Mutations in an antibody Fv directed at a DUF2007 domain-containing protein

Target, from Alphaproteobacteria: MIAIIKTNNPVTMSFARSVLQDSDIGFFMADVNASILEGSVGAILIRLMIIDEDEADARKALIAAGLEKELEPPSK

Starting Fv: VH: EVQLVESGGGLVKPGGSLKLSCAASGFAFEFRSMSWVRQTPEKRLEWVAMIMWPNNPQYYPDSVKGRFTISRDNAKNTLYLQMSSLRSEDTAMYYCARSGFLFKFDYWGQGTLVTVSA VL: DIQMTQSPASQSASLGESVTITCLASQTIGTRLAWYQQKPGKSPQLLIYAASTLEDGVPSRFSGSGSGTKFSFKISSLQAEDFVSYYCQQLYSLPFTFGGGTKLEIK

Predicted structure:
């Protein structure tokens, strides 16, 4: 499992999830509870997680959708 | 190595029921959409069911809707197809298939034969 | 439902020749099209997805092209093992329908 996007922007997260769903790429979100429980200063970023096998395809889909600047660095 | 192995096919009379299984290995089964595809004696291919993740939504063509039920057991890495109210036109080789990027069916099992005959 | 019309139903050719198989969609499917090979007694095997992208491990003599409603699949320099059946499938919308298939036979 790798993080493909880390963001606290709900519009970015919603759009990224829809791109992955339309491409049949499996994902889950990490750190959602920590972000929700934020009660003061310092937003906690939510991680959009995918399986390692899908990294190249996920990057391709997200770049094509205009989300290149949101991508985490390649795992290699 | 990805492997898909179907079982449970056989001879059944019209109106009967049959449950197919597909044992999966070599990949993260719970993060993949899975399908059943059948091939008729005339060699026509027909998609007949898909189950997606994570909430296991199920999809069917009109030809089998209400008669077939796809399900999965992620703890056992097993896909199922429950078939009921079988008709002679349901006679086919039934394949389990894994979906990948852009819904391509990148891995298929060997198939299990279902024959519906009076 | 999207109908896929695949032609020809059968094709004869000689070793080393090239052949082209066509699929027509009843409505636009963008590039959401796959091509499969099926050897006798075996399950289908994916060759091409997204109309033109070769699946890993597929020989470069196989190619695909097209978008919208008309798609072509080409085998260059036919090998003995290529004289089998081929199918297209649209992956744009459910139900994911297949073409009727093309049987390629050695002359």
């Amino acid at each position: 499992m790798i993080a493909i996007i880390k963001t606290n922007n709900p519009v970015t997260m919603s759009f990224a999830r829809s791109v992955l769903q339309d491409s049949d790429i499996g994902f889950f979100m990490a750190d959602v509870n920590a972000s929700i429980l934020e009660g003061s200063v310092g937003a906690i970023l939510i991680r959009l997680m995918i399986i390692d096998e899908d990294e190249a395809d996920a990057r391709k889909a997200l770049i094509a959708a205009g989300l290149e600047k949101e991508l985490e660095p390649p795992s290699k | 190595e990805v492997q898909l192995v179907e079982s449970g096919g056989g001879l059944v009379k019209p109106g009967g029921s049959l449950k197919l299984s597909c044992a999966a290995s070599g990949f993260a089964f719970e993060f993949r959409s899975m399908s059943w595809v059948r091939q008729t004696p005339e060699k026509r291919l027909e998609w007949v069911a898909m189950i997606m993740w994570p909430n296991n939504p199920q999809y069917y063509p009109d030809s089998v809707k209400g008669r077939f039920t796809i399900s999965r057991d992620n703890a056992k890495n097993t896909l199922y197809l429950q078939m009921s109210s079988l008709r002679s036109e349901d006679t086919a080789m039934y394949y389990c298939a894994r979906s990948g990027f852009l819904f391509k069916f990148d891995y298929w099992g060997q198939g299990t034969l279902v024959t519906v005959s009076a | 439902d999207i109908q896929m019309t695949q032609s020809p139903a059968s094709q004869s050719a000689s070793l080393g020749e090239s052949v082209t198989i066509t699929c027509l969609a009843s409505q636009t499917i963008g590039t959401r099209l796959a091509w499969y090979q099926q050897k006798p007694g075996k399950s289908p095997q994916l060759l091409i997805y997204a109309a033109s992208t070769l699946e890993d491990g597929v020989p470069s003599r196989f190619s695909g092209s097209g978008s919208g409603t008309k798609f072509s699949f080409k085998i260059s320099s036919l090998q003995a093992e290529d004289f089998v059946s081929y199918y297209c499938q649209q992956l744009y919308s459910l139900p994911f329908t297949f073409g009727g298939g093309t049987k390629l036979e050695i002359k």

Antibody residues are marked HC (heavy chain) or LC (light chain) and numbered sequentially along each chain; unmarked residues belong to the target. The site was largely acidic, spanning helical residues Arg17, Gln21–Ser23, Glu53, Asp54 and Asp57, loop residues Met1, Asp24–Phe27 and Ile51, and strand residue Phe28. All structures and outcomes came from computation, and no affinity was measured. The starting Fv served as the first lead.

1. The first candidate placed arginine at HC Met52, which grazed Asp24, and tyrosine at HC Pro54, which had no steady contact. The predicted effect was positive, and this became the current lead. The arginine formed a salt bridge with Asp24 and hydrogen-bonded to the Gln21 backbone, while the tyrosine hydrogen-bonded to Arg17 and lay against Gln21. These additions probably outweighed a lost hydrogen bond between LC Arg32 and the Asp22 backbone.

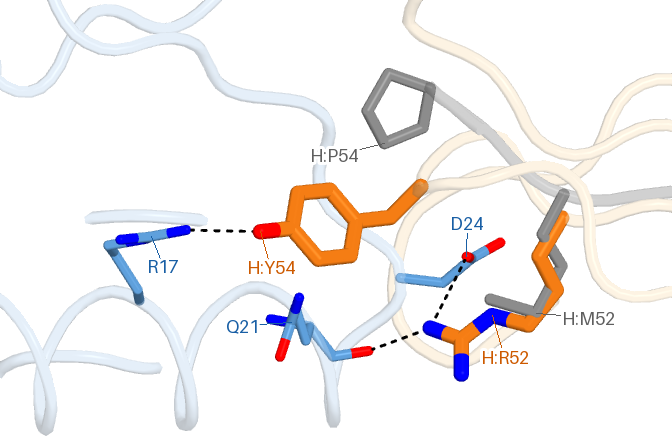
Arginine at HC Met52 and tyrosine at HC Pro54 near Arg17, Gln21 and Asp24, with old side chains gray, new ones orange and target residues blue. Throughout, dashed lines are the polar contacts of just the one model drawn; the description keeps to bonds found in a majority of the models.

2. Alanine replaced HC Phe103, which rested on Asp24, and isoleucine replaced LC Thr53, which had no stable contact. The pair was predicted to weaken binding greatly. No reliable pose emerged, perhaps because a methyl group could not fill the space left by the ring.

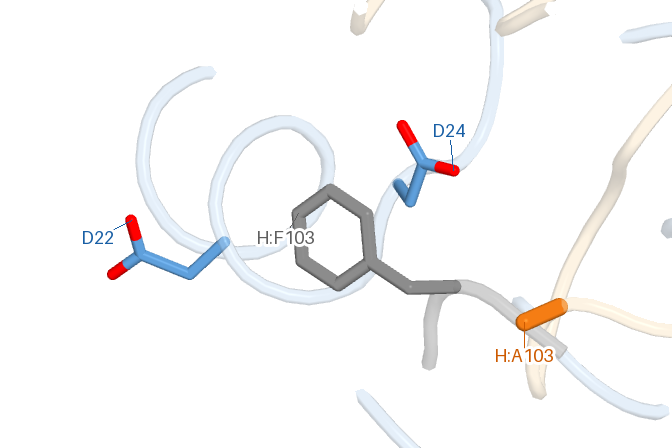
Alanine in place of HC Phe103, with Asp22 and Asp24.

3. This candidate had leucine in place of HC Tyr54, the partner of Arg17 and Gln21, and histidine in place of HC Phe101, which covered Ser23, Ile25 and Asp57. The predicted effect was strongly negative. Histidine hydrogen-bonded to Asp54 and Asp57, but leucine kept only the Gln21 contact, and HC Phe103 left Asp24. The new polar bonds apparently did not repay these losses.

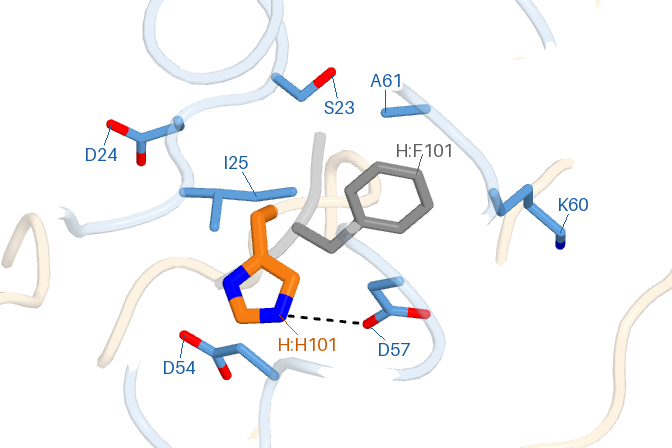
Histidine in place of HC Phe101, with Ser23, Ile25, Asp54 and Asp57.

4. Isoleucine took the place of HC Arg32, which paired with Glu53 and Asp54, and serine that of HC Tyr54, which bonded to Arg17. Predicted binding weakened sharply, and placement of the Fv became uncertain. Isoleucine cannot form salt bridges, and serine was probably too short to reach Arg17.

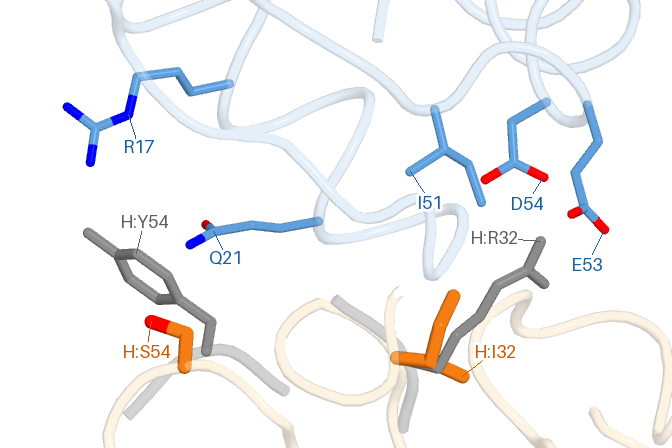
Isoleucine at HC Arg32 and serine at HC Tyr54, overlaid on the earlier pose beside Arg17, Glu53 and Asp54.

5. Aspartate was introduced at HC Gly100, which brushed Ser23 and Asp24, with valine at HC Phe103, also against Asp24. The predicted effect was markedly negative. The model gave no dependable complex; an added carboxylate near Asp24 and the missing ring were both plausible causes.

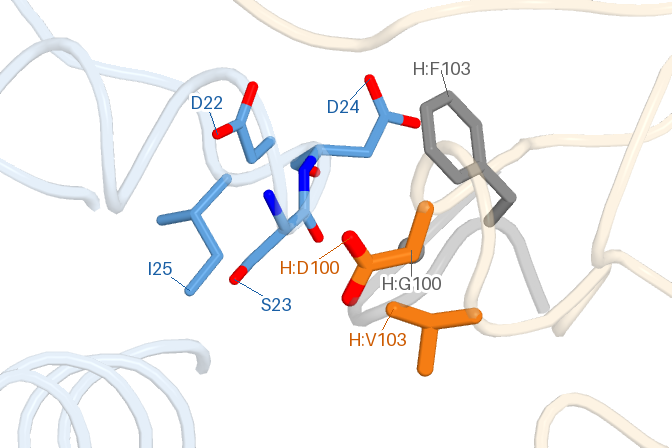
Aspartate at HC Gly100 and valine at HC Phe103, overlaid on the earlier pose beside Ser23 and Asp24.

6. Phenylalanine stood in place of HC Tyr54, hydrogen-bonded to Arg17, and tyrosine in place of HC Arg98, salt-bridged to Glu53. These mutations were predicted to weaken binding substantially and left the pose unresolved. Both the hydroxyl at HC 54 and the charge at HC 98 were gone, and either could have mattered.

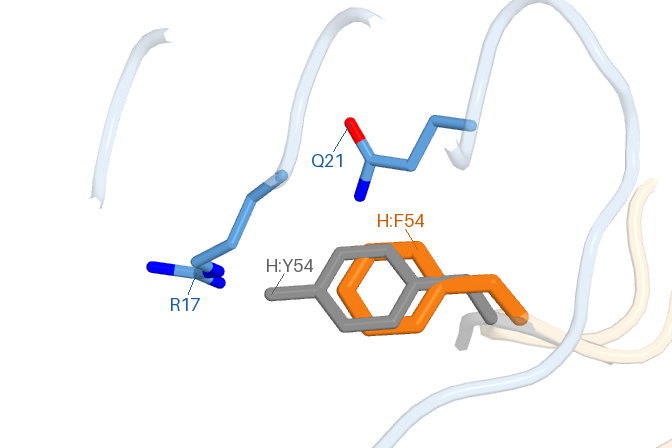
Phenylalanine in place of HC Tyr54, with Arg17 and Gln21.

7. Valine replaced HC Phe31, which lay over Gly26, Phe27, Phe28 and Ile51, while asparagine replaced HC Arg98, the partner of Glu53. A large negative effect was predicted, with no credible pose. Asparagine lacked the charge for the salt bridge, and valine may have been too short for the hydrophobic patch.

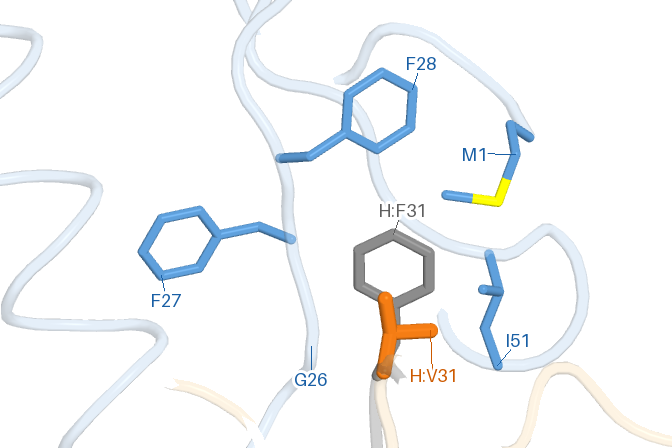
Valine at HC Phe31, overlaid on the earlier pose beside Phe27, Phe28 and Ile51.

8. Tyrosines replaced both HC Gly100, lightly touching Ser23 and Asp24, and HC Phe101, seated on Ser23, Ile25 and Asp57. Predicted binding was far weaker. HC Tyr100 hydrogen-bonded to Asp54 and the HC Tyr101 backbone to Asp24, but HC Leu102 lost its backbone bond to Ser23, and HC Phe103 moved from Asp24 to Ser23. The added bulk seemed to have shifted the loop along the target.

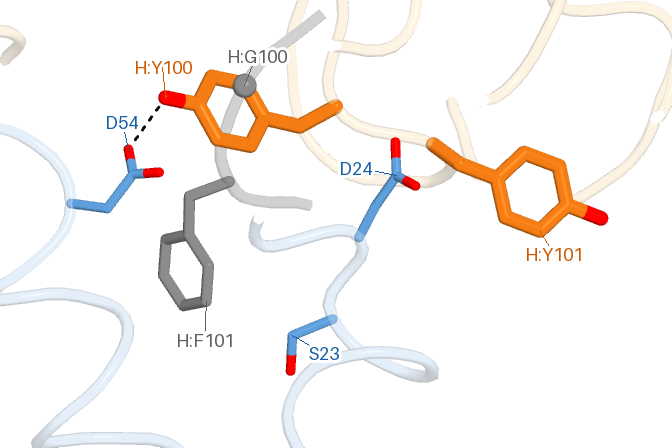
Tyrosines at HC Gly100 and HC Phe101 beside Ser23, Asp24 and Asp54, with the old binder overlaid on the new pose.

9. Tyrosine was next placed at HC Arg32, which bridged Glu53 and Asp54, and at HC Phe103, over Asp24. The predicted effect was severely negative, and no pose was trustworthy. Losing the charge was a likely cause, although the extra hydroxyl at HC 103 could not be excluded.

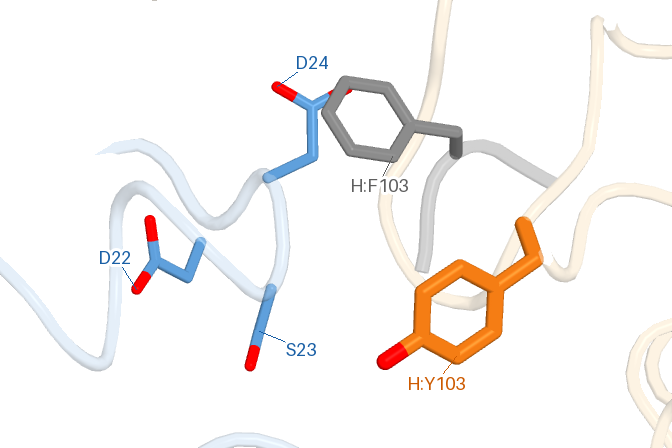
Tyrosine in place of HC Phe103, with Asp22, Ser23 and Asp24.

10. This candidate carried proline in place of HC Ala28, which just reached Ile51, and methionine in place of HC Ser99, which grazed Asp24. It was predicted to strengthen binding and became the current lead. Proline settled against Ile51, plausibly adding nonpolar contact and stiffening its loop. Methionine still only grazed Asp24, so the contacts did not explain any contribution from it.

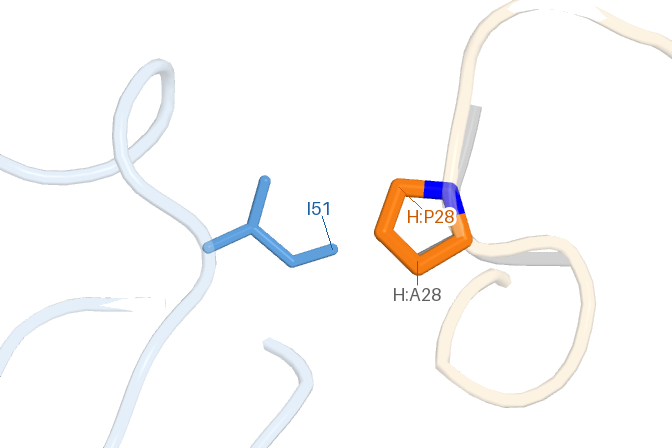
Proline in place of HC Ala28, with Ile51.

11. Tyrosine replaced HC Phe31, then touching Met1, Phe27, Phe28 and Ile51, and asparagine replaced HC Arg52, which held Gln21 and Asp24. The predicted effect was heavily negative. The complex could not be modelled reliably, possibly because the Asp24 salt bridge was forfeited or a hydroxyl suited the nonpolar patch poorly.

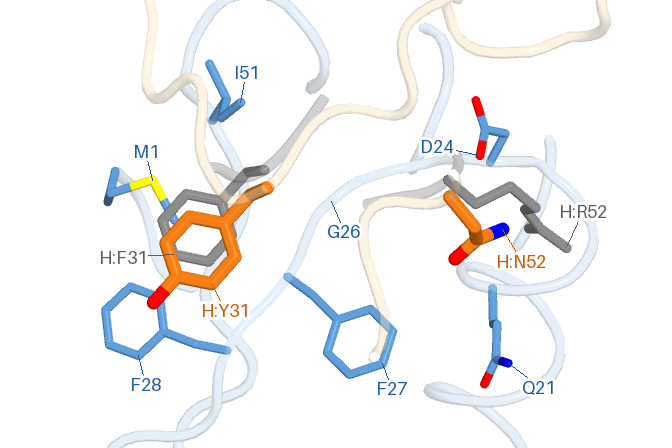
Tyrosine at HC Phe31 and asparagine at HC Arg52, overlaid on the earlier pose beside Gln21, Asp24, Phe28 and Ile51.

12. Glutamate was put in place of HC Pro28, against Ile51, and proline in place of HC Phe103, against Asp24. Binding was predicted to weaken considerably, with no settled pose. Glutamate brought negative charge toward an acidic target, while proline removed the aromatic ring and may have distorted the loop.

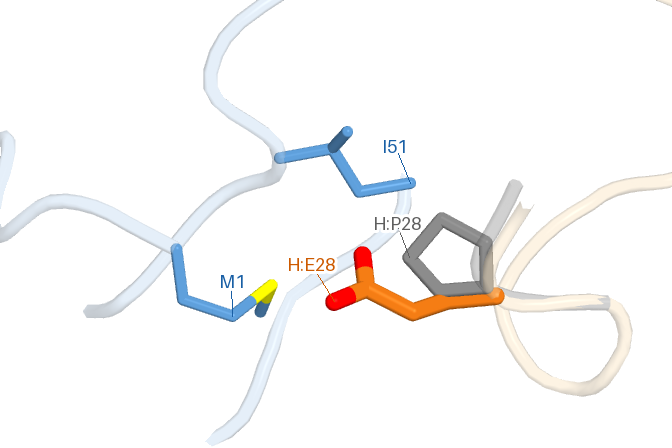
Glutamate in place of HC Pro28, with Met1 and Ile51.

13. Methionine replaced HC Arg32, paired with Glu53 and Asp54, and glutamine replaced HC Arg52, paired with Asp24. The predicted effect was strongly negative and the binding mode indeterminate. Both replacements were fairly long but neutral, suggesting that length could not substitute for charge.

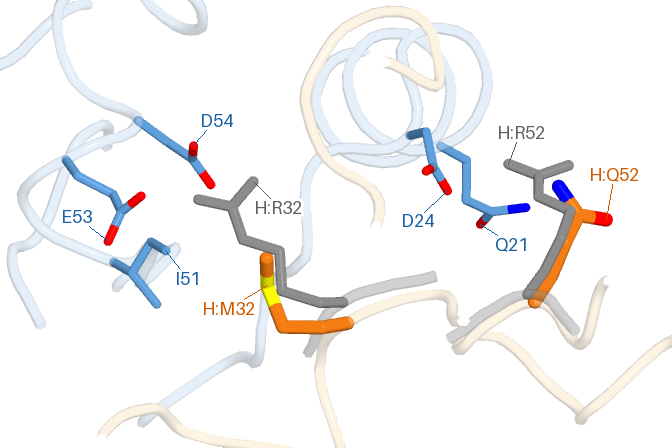
Methionine at HC Arg32 and glutamine at HC Arg52, with Asp24, Glu53 and Asp54.

14. Leucine stood in place of HC Phe31, on Met1, Phe27, Phe28 and Ile51, and proline in place of HC Phe101, on Ser23, Ile25, Asp57 and Ala61. The predicted effect was positive, making this the current lead. Leucine retained Met1 and Ile51, proline met Ile25, Asp54 and Asp57, and HC Arg32 gained contact with Ile51. Smaller nonpolar residues may have let the loops seat more closely, though neither mutation was tested alone.

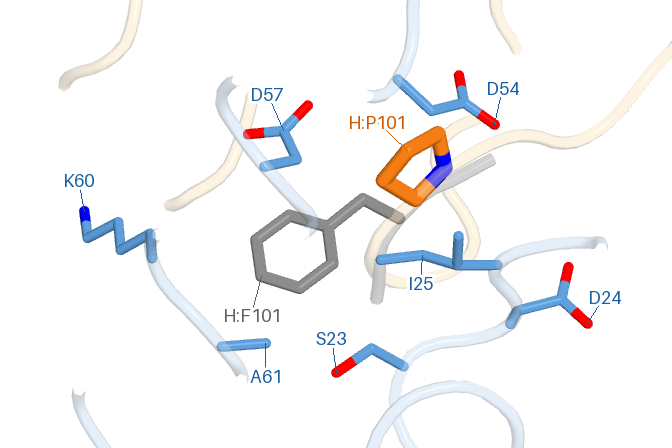
Proline in place of HC Phe101, with Ile25, Asp54 and Asp57.

15. Glutamate replaced HC Tyr54, which engaged Arg17 and Gln21, and lysine replaced HC Pro101, which met Ile25, Asp54 and Asp57. The pair was predicted to weaken binding greatly, and no convincing pose formed. Although both charges looked complementary to nearby target residues, they may not have compensated for lost packing.

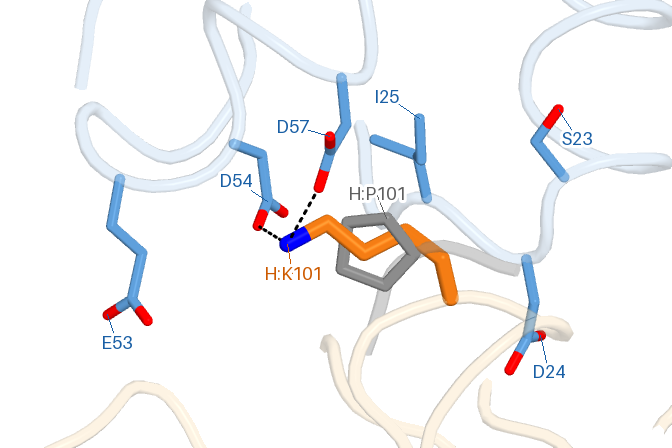
Lysine in place of HC Pro101, with Ile25, Asp54 and Asp57.

16. Tyrosine took the place of HC Arg52, bonded to Gln21 and Asp24, and threonine that of HC Leu102, which lay on Ser23 and shared a backbone hydrogen bond with it. A large negative effect was predicted, and the pose was uncertain. Tyrosine could not preserve the salt bridge, and the shorter threonine may have covered Ser23 less well.

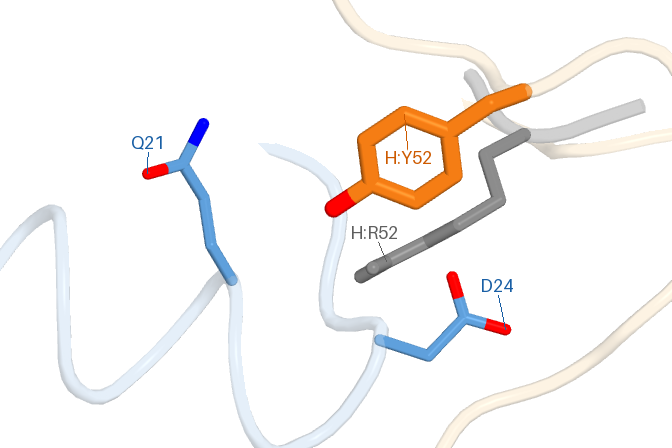
Tyrosine in place of HC Arg52, with Gln21 and Asp24.

Candidate 14 was the best overall, with a confidently modelled interface and predicted binding far stronger than at the start. It carried HC Pro28, Leu31, Arg52, Tyr54, Met99 and Pro101.

Final Fv: VH: EVQLVESGGGLVKPGGSLKLSCAASGFPFELRSMSWVRQTPEKRLEWVAMIRWYNNPQYYPDSVKGRFTISRDNAKNTLYLQMSSLRSEDTAMYYCARMGPLFKFDYWGQGTLVTVSA VL: DIQMTQSPASQSASLGESVTITCLASQTIGTRLAWYQQKPGKSPQLLIYAASTLEDGVPSRFSGSGSGTKFSFKISSLQAEDFVSYYCQQLYSLPFTFGGGTKLEIK

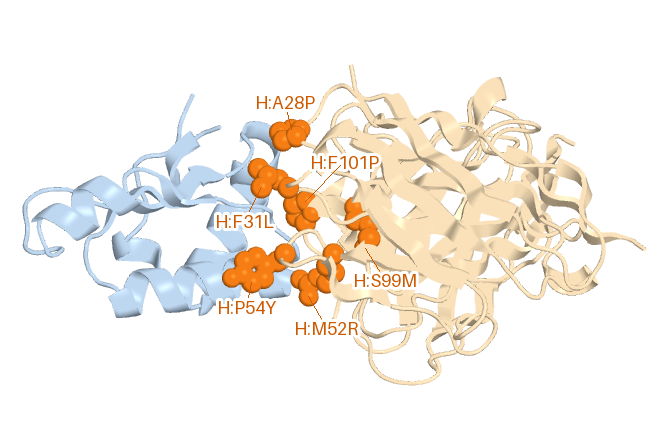
The final complex, with the target pale blue, the binder pale orange and side chains differing from the start as orange spheres.

Because mutations came in pairs, individual preferences remained inferences. The predictions favored arginines facing the target's carboxylates: HC 32 at Glu53 and Asp54, HC 52 at Asp24, and HC 98 at Glu53. They also favored tyrosine at HC 54 for Arg17 and Gln21, proline at HC 28 and leucine at HC 31 around Ile51, proline at HC 101 against Ile25, and HC Leu102 and HC Phe103 over Ser23 and Asp24. In the final model, HC Ser33 bonded to Asp24, HC Trp53 covered Ile25–Phe27, and HC Lys104 and LC Tyr49 engaged Asp57, although none was varied. The predictions disfavored candidates that neutralized those arginines, added acidic residues, enlarged HC Gly100, put polar side chains at HC 101, or replaced HC Tyr54 or HC Phe103.